# Nanobody design against a PTS EIIA type-2 domain

The target is a PTS EIIA type-2 domain-containing protein from Trichococcus flocculiformis, possibly a single domain of the full protein. Its binding site combines helix faces, strand residues and a loop. The binder is a 124-residue nanobody (VHH).

Target sequence: MDTEVPVIKIDRLVSPDDLAQKIYAVEKDQYNIKYLTNENISYHLVNLKGQMGYFDYVEEIMSYLSRRYRLSEDILDRFVEKEERHTMIYENKVAFPHLTDPNINKLVFVLGNITMANRNDAFSLMLFLVTPEQISEQQERILMQVYDFVFKVINDTSLIDDLKKVDDVQGLIEMLEKRGTK

Starting nanobody: QVQLVESGGGLVQAGGSLRLSCAASRRLSDFAIMAWFRQAPGKEREFVAKIWIDLGTTTYGDSVKGRFTISRDNAEYLVYLQMDSLKPEDTAVYYCAAAVGPRFGRLVEDYDYWGQGTQVTVSS

The predicted pose of the binder on its target:
């Protein structure tokens, strides 16, 4: 269905910030960029519709990703097994489902945009991460940057509120590059 | 208190294989990362392999990529290093390490707990 997806390259000189790598292959709706990628990581913004349960939102994200990646057929089962052993919903109502998949070769980081007003949900923000089973040293640095960012968000309601307002994947990337400096 | 105990070291011919084990006194889920390092005579401790315990993803030092594999068992108390295609330059004392918090995990100072080491000797 992506017959007219624009390609946007973002090049800048390398620092310890792994987002300095060339970014290409984008997906754009009328007003906003929903997908940016390079060889190490892809960033996605996914709109999650309706009133759904936690597992339903995760399944919807995995369905979205399956159109771009050949995720293993058992990925949802592996998520359920992991969640049952220890929940990936964190104390400030942030869901951070995260796992590996043998069939991808880059990090995949997703901001799930949920309309959750006044539902007393177990979480109000979803950040989703899938990684390769084995990663390069560069991917390892990005993974640490993602983890630092996610756990700062979990511990800071102003960062949670800022992320809920993001409607463009560049906004997500900019917040991640600042590492929650606010 | 955390204890890490390595085993499986020994003498092996070049081109051979060994499997090292690290037994932890706590469940692996108590740690963010676990790793193998090695120290050859007269050298600094060198990063070999790391596993993110909760996530399961792994990374390797350049000199061992494609030959070594870090993994863990289903009982959640053991971490392994499968060493294939061994070379004389792999001769070293191999150490298991663990950290409670997430870290880059490439440096000795990133780790909170260490085993006593196990000797691996690869003869030509």
């Amino acid at each position: 269905m992506d017959t007219e997806v624009p390609v946007i390259k973002i090049d800048r000189l390398v620092s310890p910030d792994d987002l300095a790598q060339k970014i290409y292959a984008v997906e754009k709706d009328q007003y906003n960029i929903k997908y940016l990628t390079n060889e190490n990581i892809s960033y996605h913004l996914v709109n999650l519709k309706g009133q759904m349960g936690y597992f339903d939102y995760v399944e919807e994200i995995m369905s979205y990703l399956s159109r771009r990646y050949r995720l293993s057929e058992d990925i949802l089962d592996r998520f359920v097994e992991k969640e049952e052993r220890h929940t990936m919903i964190y104390e400030n109502k942030v869901a951070f489902p995260h796992l590996t998949d043998p069939n991808i070769n880059k990090l995949v980081f997703v901001l799930g945009n949920i309309t959750m007003a006044n539902r007393n949900d177990a979480f109000s923000l979803m950040l989703f991460l899938v990684t390769p089973e084995q990663i390069s040293e560069q991917q390892e640095r990005i993974l640490m940057q993602v983890y630092d960012f996610v756990f700062k968000v979990i511990n800071d309601t102003s960062l949670i509120d800022d992320l809920k307002k993001v409607d463009d994947v560049q906004g997500l990337i900019e917040m991640l590059e600042k590492r929650g400096t606010k | 208190q955390v204890q890490l105990v390595e085993s499986g070291g020994g003498l092996v011919q070049a081109g051979g294989s060994l499997r090292l084990s690290c037994a932890a006194s706590r469940r692996l889920s108590d740690f963010a990362i676990m790793a193998w390092f090695r120290q050859a005579p007269g050298k600094e401790r060198e990063f070999v392999a790391k596993i993110w315990i909760d996530l399961g993803t792994t990374t390797y030092g350049d000199s061992v990529k494609g030959r070594f594999t870090i993994s863990r068992d289903n009982a959640e108390y053991l971490v392994y290093l499968q060493m294939d295609s061994l070379k004389p330059e792999d001769t070293a004392v191999y150490y298991c390490a663990a950290a409670v918090g997430p870290r880059f995990g490439r440096l000795v100072e990133d780790y909170d707990y260490w085993g006593q080491g196990t000797q691996v000797t690869v003869s030509s």

Numbering runs sequentially along each chain, with no antibody scheme. The structures and binding effects below may be plausible, but all are computed, not measured.

The target presents H98, L99, T100 and T131 on strands, a loop from P132 to S136, and helical residues including K82, E137, E140, L143, M144 and Y147. The nanobody meets them mainly with CDR2 and CDR3. Each round modifies the reference, meaning the best design so far, and is compared with it.

## Round 1: Positions 54 and 102

The changes are D to Y at position 54 in CDR2 and P to G at position 102 in CDR3. D54 makes a salt bridge and a backbone hydrogen bond with target K82 and hydrogen-bonds to H98, while P102 rests against target M144.

Predicted binding is much weaker, and both changes are dropped. Y54 keeps the backbone bond and lies against K82, M88 and H98, but loses the salt bridge and the H98 bond. G102 hardly reaches M144. Lost charge pairing or a floppier CDR3 could be responsible; the round cannot separate them.

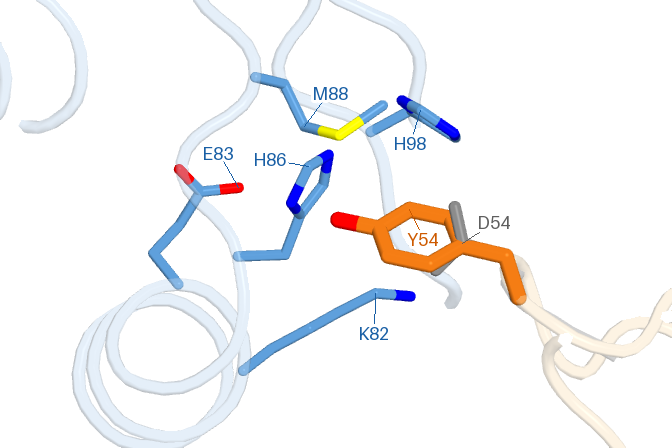
D to Y at position 54 near target K82, M88 and H98, with the old side chain gray, the new one orange and target residues blue. These views use one predicted model apiece and draw its polar contacts as dashes; the text counts only contacts that most of the models share.

## Round 2: Position 106

CDR3 receives R to G at position 106. The arginine forms salt bridges with target E137 and E140.

Predicted binding is about the same, so the reference stays. Glycine makes no lasting contact, but binder W52 gains a hydrogen bond to E140. That may compensate, or the exposed salt bridges may simply contribute little.

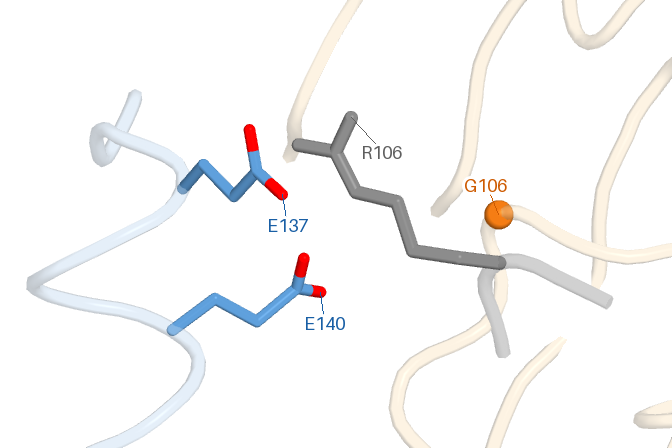
R to G at position 106, beside target E137 and E140.

## Round 3: Position 55

The change is L to F at position 55, where the CDR2 leucine nestles among target H98, L99, T100, T131 and L143.

The variant is predicted to bind worse and is set aside. Phenylalanine reaches F96, L129 and Y147 but leaves L99 and T100, and binder R106 loses its salt bridge to E137. The larger ring probably sits differently in the pocket and shifts the binder.

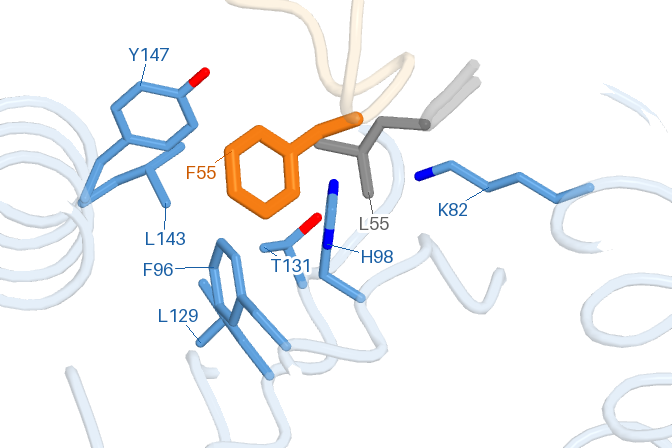
L to F at position 55, among target F96, H98, L129, T131, L143 and Y147.

## Round 4: Position 55

This round makes L to H at position 55, replacing the same leucine between the target's strands and L143.

By the model, this design is far less likely to bind, and leucine stays. No reliable bound arrangement emerges. A polar ring is plausibly a poor match for a largely nonpolar pocket.

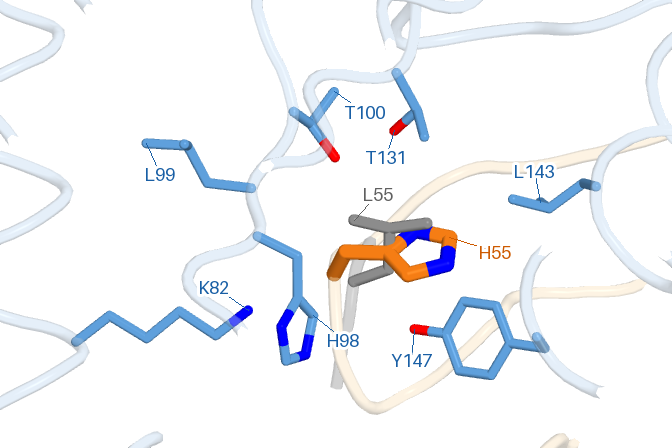
L to H at position 55, with target H98, L99, T100, T131 and L143.

## Round 5: Position 58

CDR2 takes T to L at position 58. T58 pairs its backbone with those of target E133 and I135 and makes a further hydrogen bond to the E133 backbone.

The change is expected to enhance affinity, and this design becomes the reference. L58 keeps only the backbone pairing. Binder W52 gains a hydrogen bond to E140, while L55 loses T100 and T57 loses its bond to P132. Leucine adds no contact itself, so the benefit may come from a small resettling of CDR2.

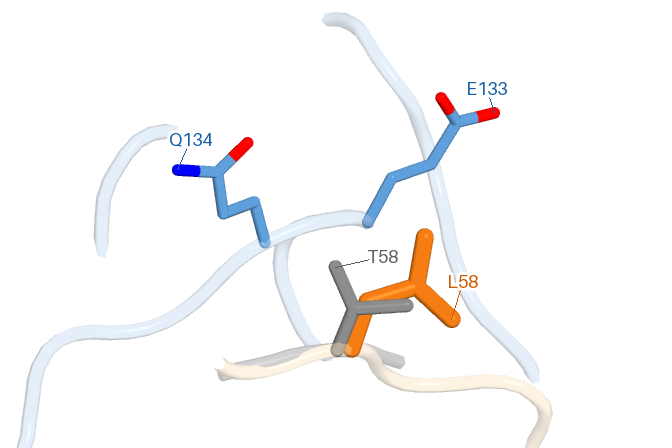
T to L at position 58, next to target E133 and Q134.

## Round 6: Position 54

Here the change is D to E at position 54. In the current reference, D54 hydrogen-bonds to target H98 and, through backbone, to K82.

Predicted binding is weaker, so aspartate remains. E54 keeps those bonds and forms a salt bridge with K82, but binder W52 loses its bond to E140. The longer side chain may cost flexibility or nudge the loop away from its preferred position.

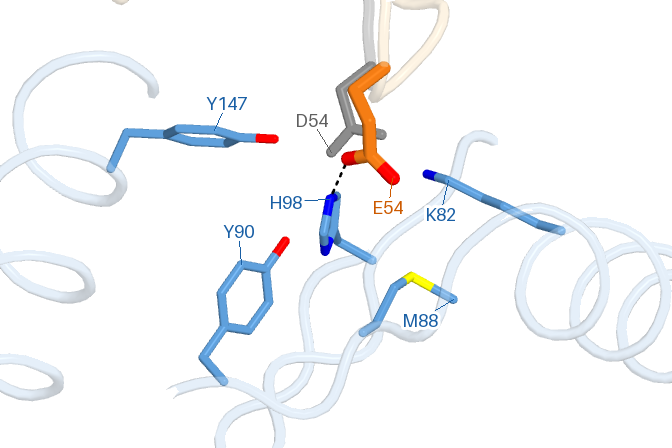
D to E at position 54, near target K82, M88 and H98.

## Round 7: Position 101

The change is G to N at position 101, a CDR3 residue with no persistent target contact.

This design is predicted to bind better and takes over as the reference. N101 also stays clear of the target, so contacts do not explain the gain. Replacing a flexible glycine might steady CDR3.

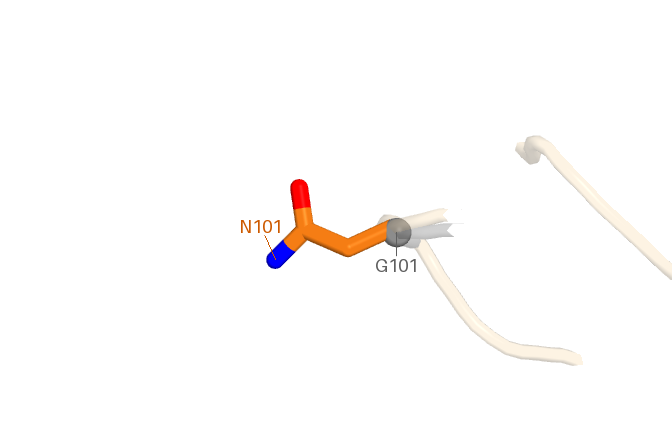
G to N at position 101, with no target residue close enough to draw.

## Round 8: Position 57

CDR2 receives T to V at position 57. The threonine hydrogen-bonds to target T131 and leans on I135.

The change is expected to reduce affinity and is not kept. Valine touches both residues but cannot make the hydrogen bond, and binder L55 loses contact with T131. Since the side chains are similar in shape, the hydroxyl is probably what matters.

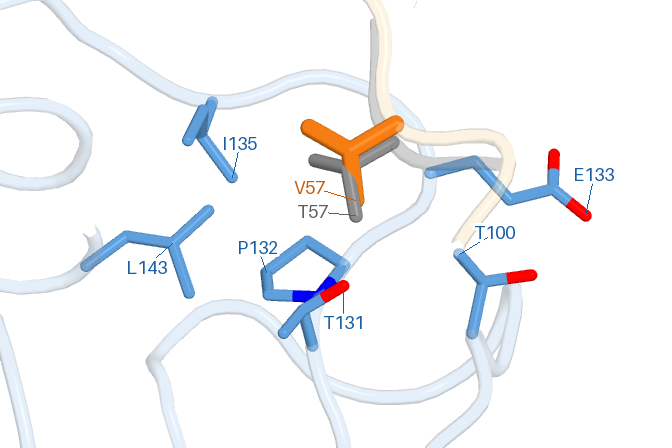
T to V at position 57, with target T131, P132, E133 and I135.

## Round 9: Position 52

The change is W to L at position 52. This CDR2 tryptophan covers target L143, M144 and Y147 and hydrogen-bonds to E140.

The variant is predicted to bind much worse, leaving the reference in place. Leucine only grazes the helix patch, and binder T59 loses its packing against I135. A broad aromatic ring seems necessary to span this surface.

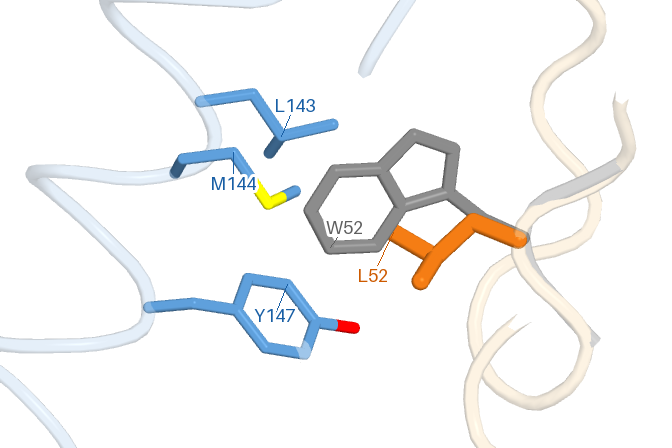
W to L at position 52, with the old binder laid onto the new pose beside target L143, M144 and Y147.

## Round 10: Position 104

CDR3 takes F to I at position 104. The phenylalanine lies along target E137, E140 and R141.

By the model, binding becomes less likely, and the change is discarded. Isoleucine touches R141 and M144 instead, and binder W52 loses its bond to E140. The branched side chain may fit beside the helix less well than a flat ring.

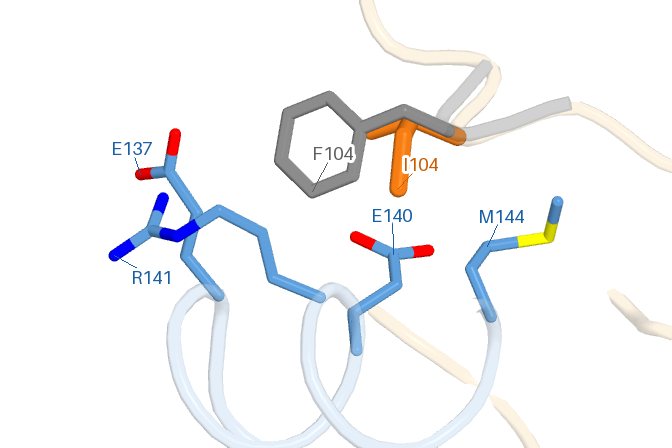
F to I at position 104, near target E137, E140, R141 and M144.

## Round 11: Positions 50 and 55

The changes, both in CDR2, are K to M at position 50 and L to W at position 55. K50 forms a salt bridge with target E140, and L55 contacts H98, L99, T131 and L143.

Predicted binding is far weaker, and neither change is carried forward. The nanobody finds no convincing placement. Methionine removes a charge and tryptophan probably crowds the pocket, but their effects cannot be told apart.

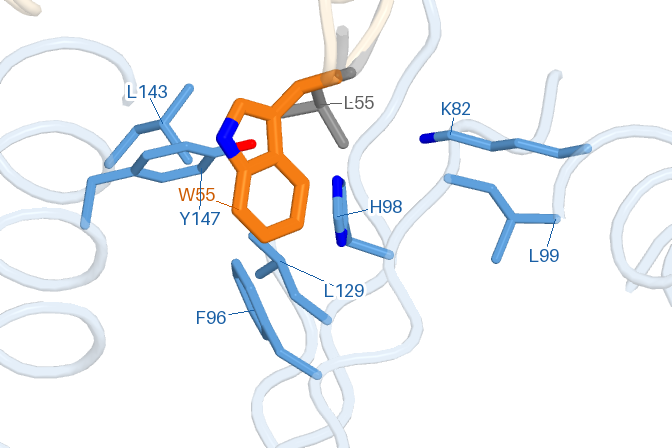
L to W at position 55, with the variant laid onto the earlier design's pose near target F96, H98, L99, L143 and Y147.

## Round 12: Position 50

The single change is K to F at position 50, replacing the lysine paired with target E140.

It is expected to reduce affinity sharply, so lysine stays. F50 touches E140 without balancing its charge. Binder W52 and T59 lose hydrogen bonds to E140, and T59 loses its packing on I135. Lysine appears to anchor this polar network.

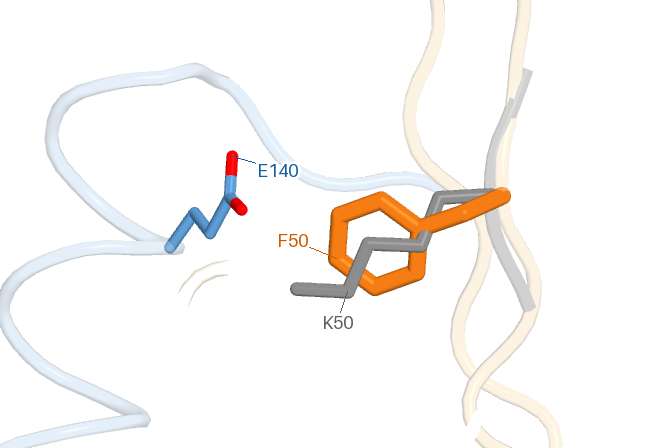
K to F at position 50, facing target E140.

## Round 13: Position 55

The change is L to E at position 55, in the pocket lined by target H98, L99, T131 and L143.

The model makes this variant far less likely to bind, and it is dropped. No dependable complex is predicted. Burying a carboxylate among mostly nonpolar groups would be costly, which may explain the result.

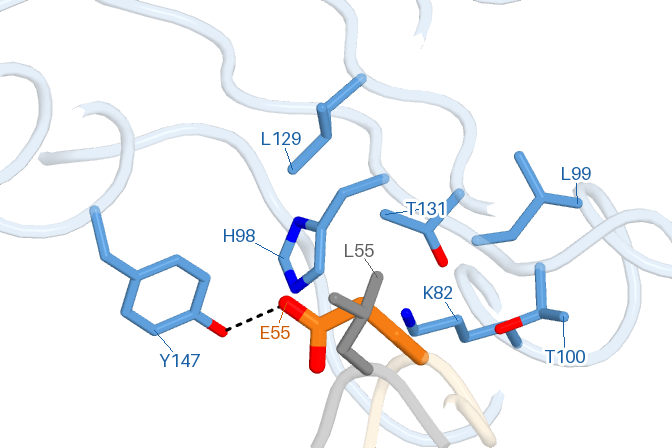
L to E at position 55, among target H98, L99, T100 and T131.

## Round 14: Positions 52 and 104

The changes are W to Y at position 52 and F to Y at position 104. W52 bonds to target E140 and covers L143, M144 and Y147, while F104 contacts E137, E140 and R141.

Predicted binding is stronger, and the pair enters the reference. Y52 keeps L143 and Y147, while Y104 merely brushes M144. Binder T59 gains a hydrogen bond to the I135 backbone and P102 reaches target F151, although binder D62 approaches the like-charged E137. The nanobody may seat better overall, but neither tyrosine can be credited alone.

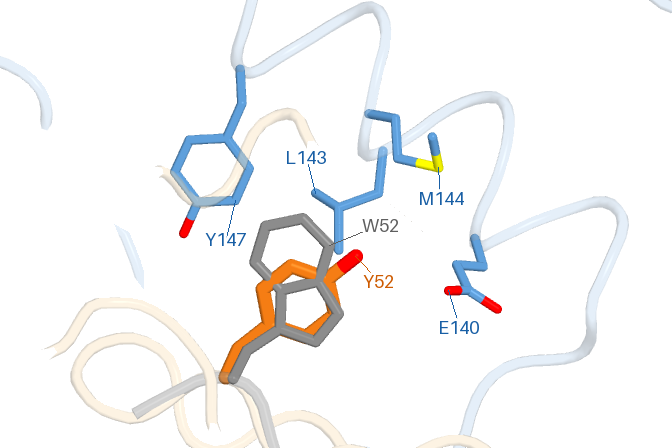
W to Y at position 52, beside target E140, L143, M144 and Y147.

## Round 15: Position 58

CDR2 receives L to N at position 58, where leucine pairs through its backbone with target E133 and I135.

The variant is predicted to bind about equally well, and leucine is retained. N58 preserves the pairing, while binder T57 trades its T131 and I135 contacts for backbone bonds to P132 and E133. Position 58 seems to act chiefly through its backbone.

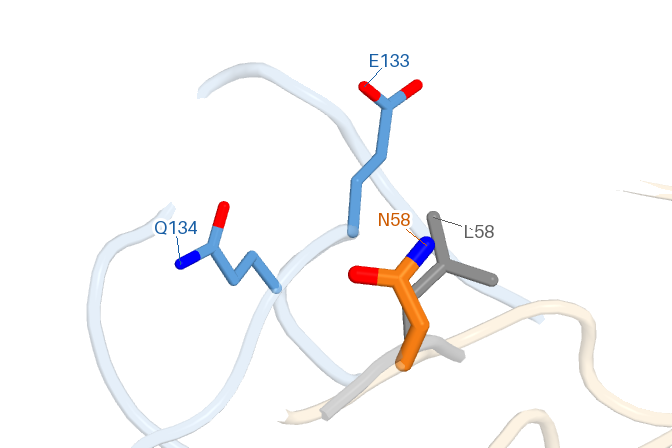
L to N at position 58, next to target E133 and Q134.

## Round 16: Position 59

The change is T to H at position 59. This CDR2 threonine hydrogen-bonds to the backbone of target I135 and sits against I135 and E140.

Predicted binding is much weaker, so threonine stays. H59 keeps the hydrogen bond but lies against S136, E137 and E140. Binder K50 loses its packing on E140 and R106 its packing on E137, suggesting that the ring crowds this junction.

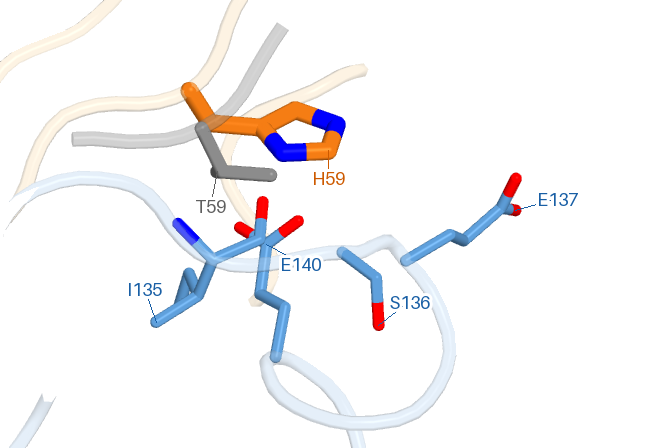
T to H at position 59, with target I135, S136, E137 and E140.

## The resulting design

The best design comes from round 14. It carries T to L at position 58, G to N at position 101, W to Y at position 52 and F to Y at position 104. It is predicted to bind far better than the start, with a confidently modelled interface.

Final nanobody: QVQLVESGGGLVQAGGSLRLSCAASRRLSDFAIMAWFRQAPGKEREFVAKIYIDLGTLTYGDSVKGRFTISRDNAEYLVYLQMDSLKPEDTAVYYCAAAVNPRYGRLVEDYDYWGQGTQVTVSS

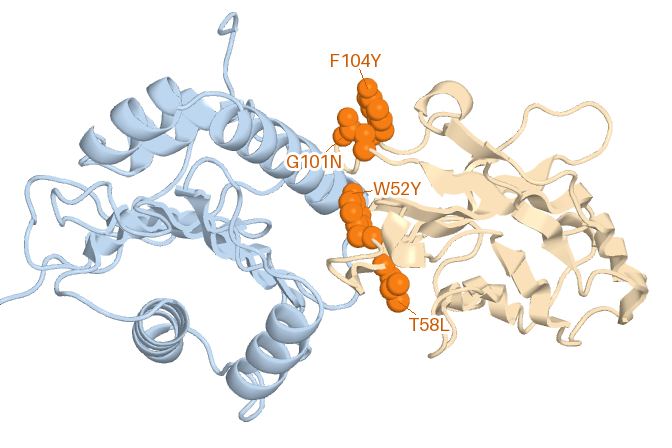
The whole final complex, with the target pale blue, the binder pale orange and side chains that differ from the start as orange spheres.

## What this target wants

The predictions favor an interface carried by CDR2. They call for a positive lysine at binder position 50 against target E140, an aromatic ring at 52 over L143 and Y147, and a short acid at 54 beside K82 and H98. Leucine best fills the pocket at 55. Threonines at 57 and 59 supply compact hydrogen-bonding residues around position 58, which pairs with the target loop through its backbone and accepts leucine or asparagine.

In CDR3, the predictions favor asparagine over glycine at 101 and an aromatic over isoleucine at 104. The final model also places binder P102 against Y147 and F151 and pairs R103 with D148, though neither is tested alone. The R106 salt bridges appear dispensable in the starting design.

The predictions argue against rings or charge at 55, a smaller aliphatic residue at 52, extra bulk at 54 or 59, and losing the charge at 50 or the hydroxyl at 57.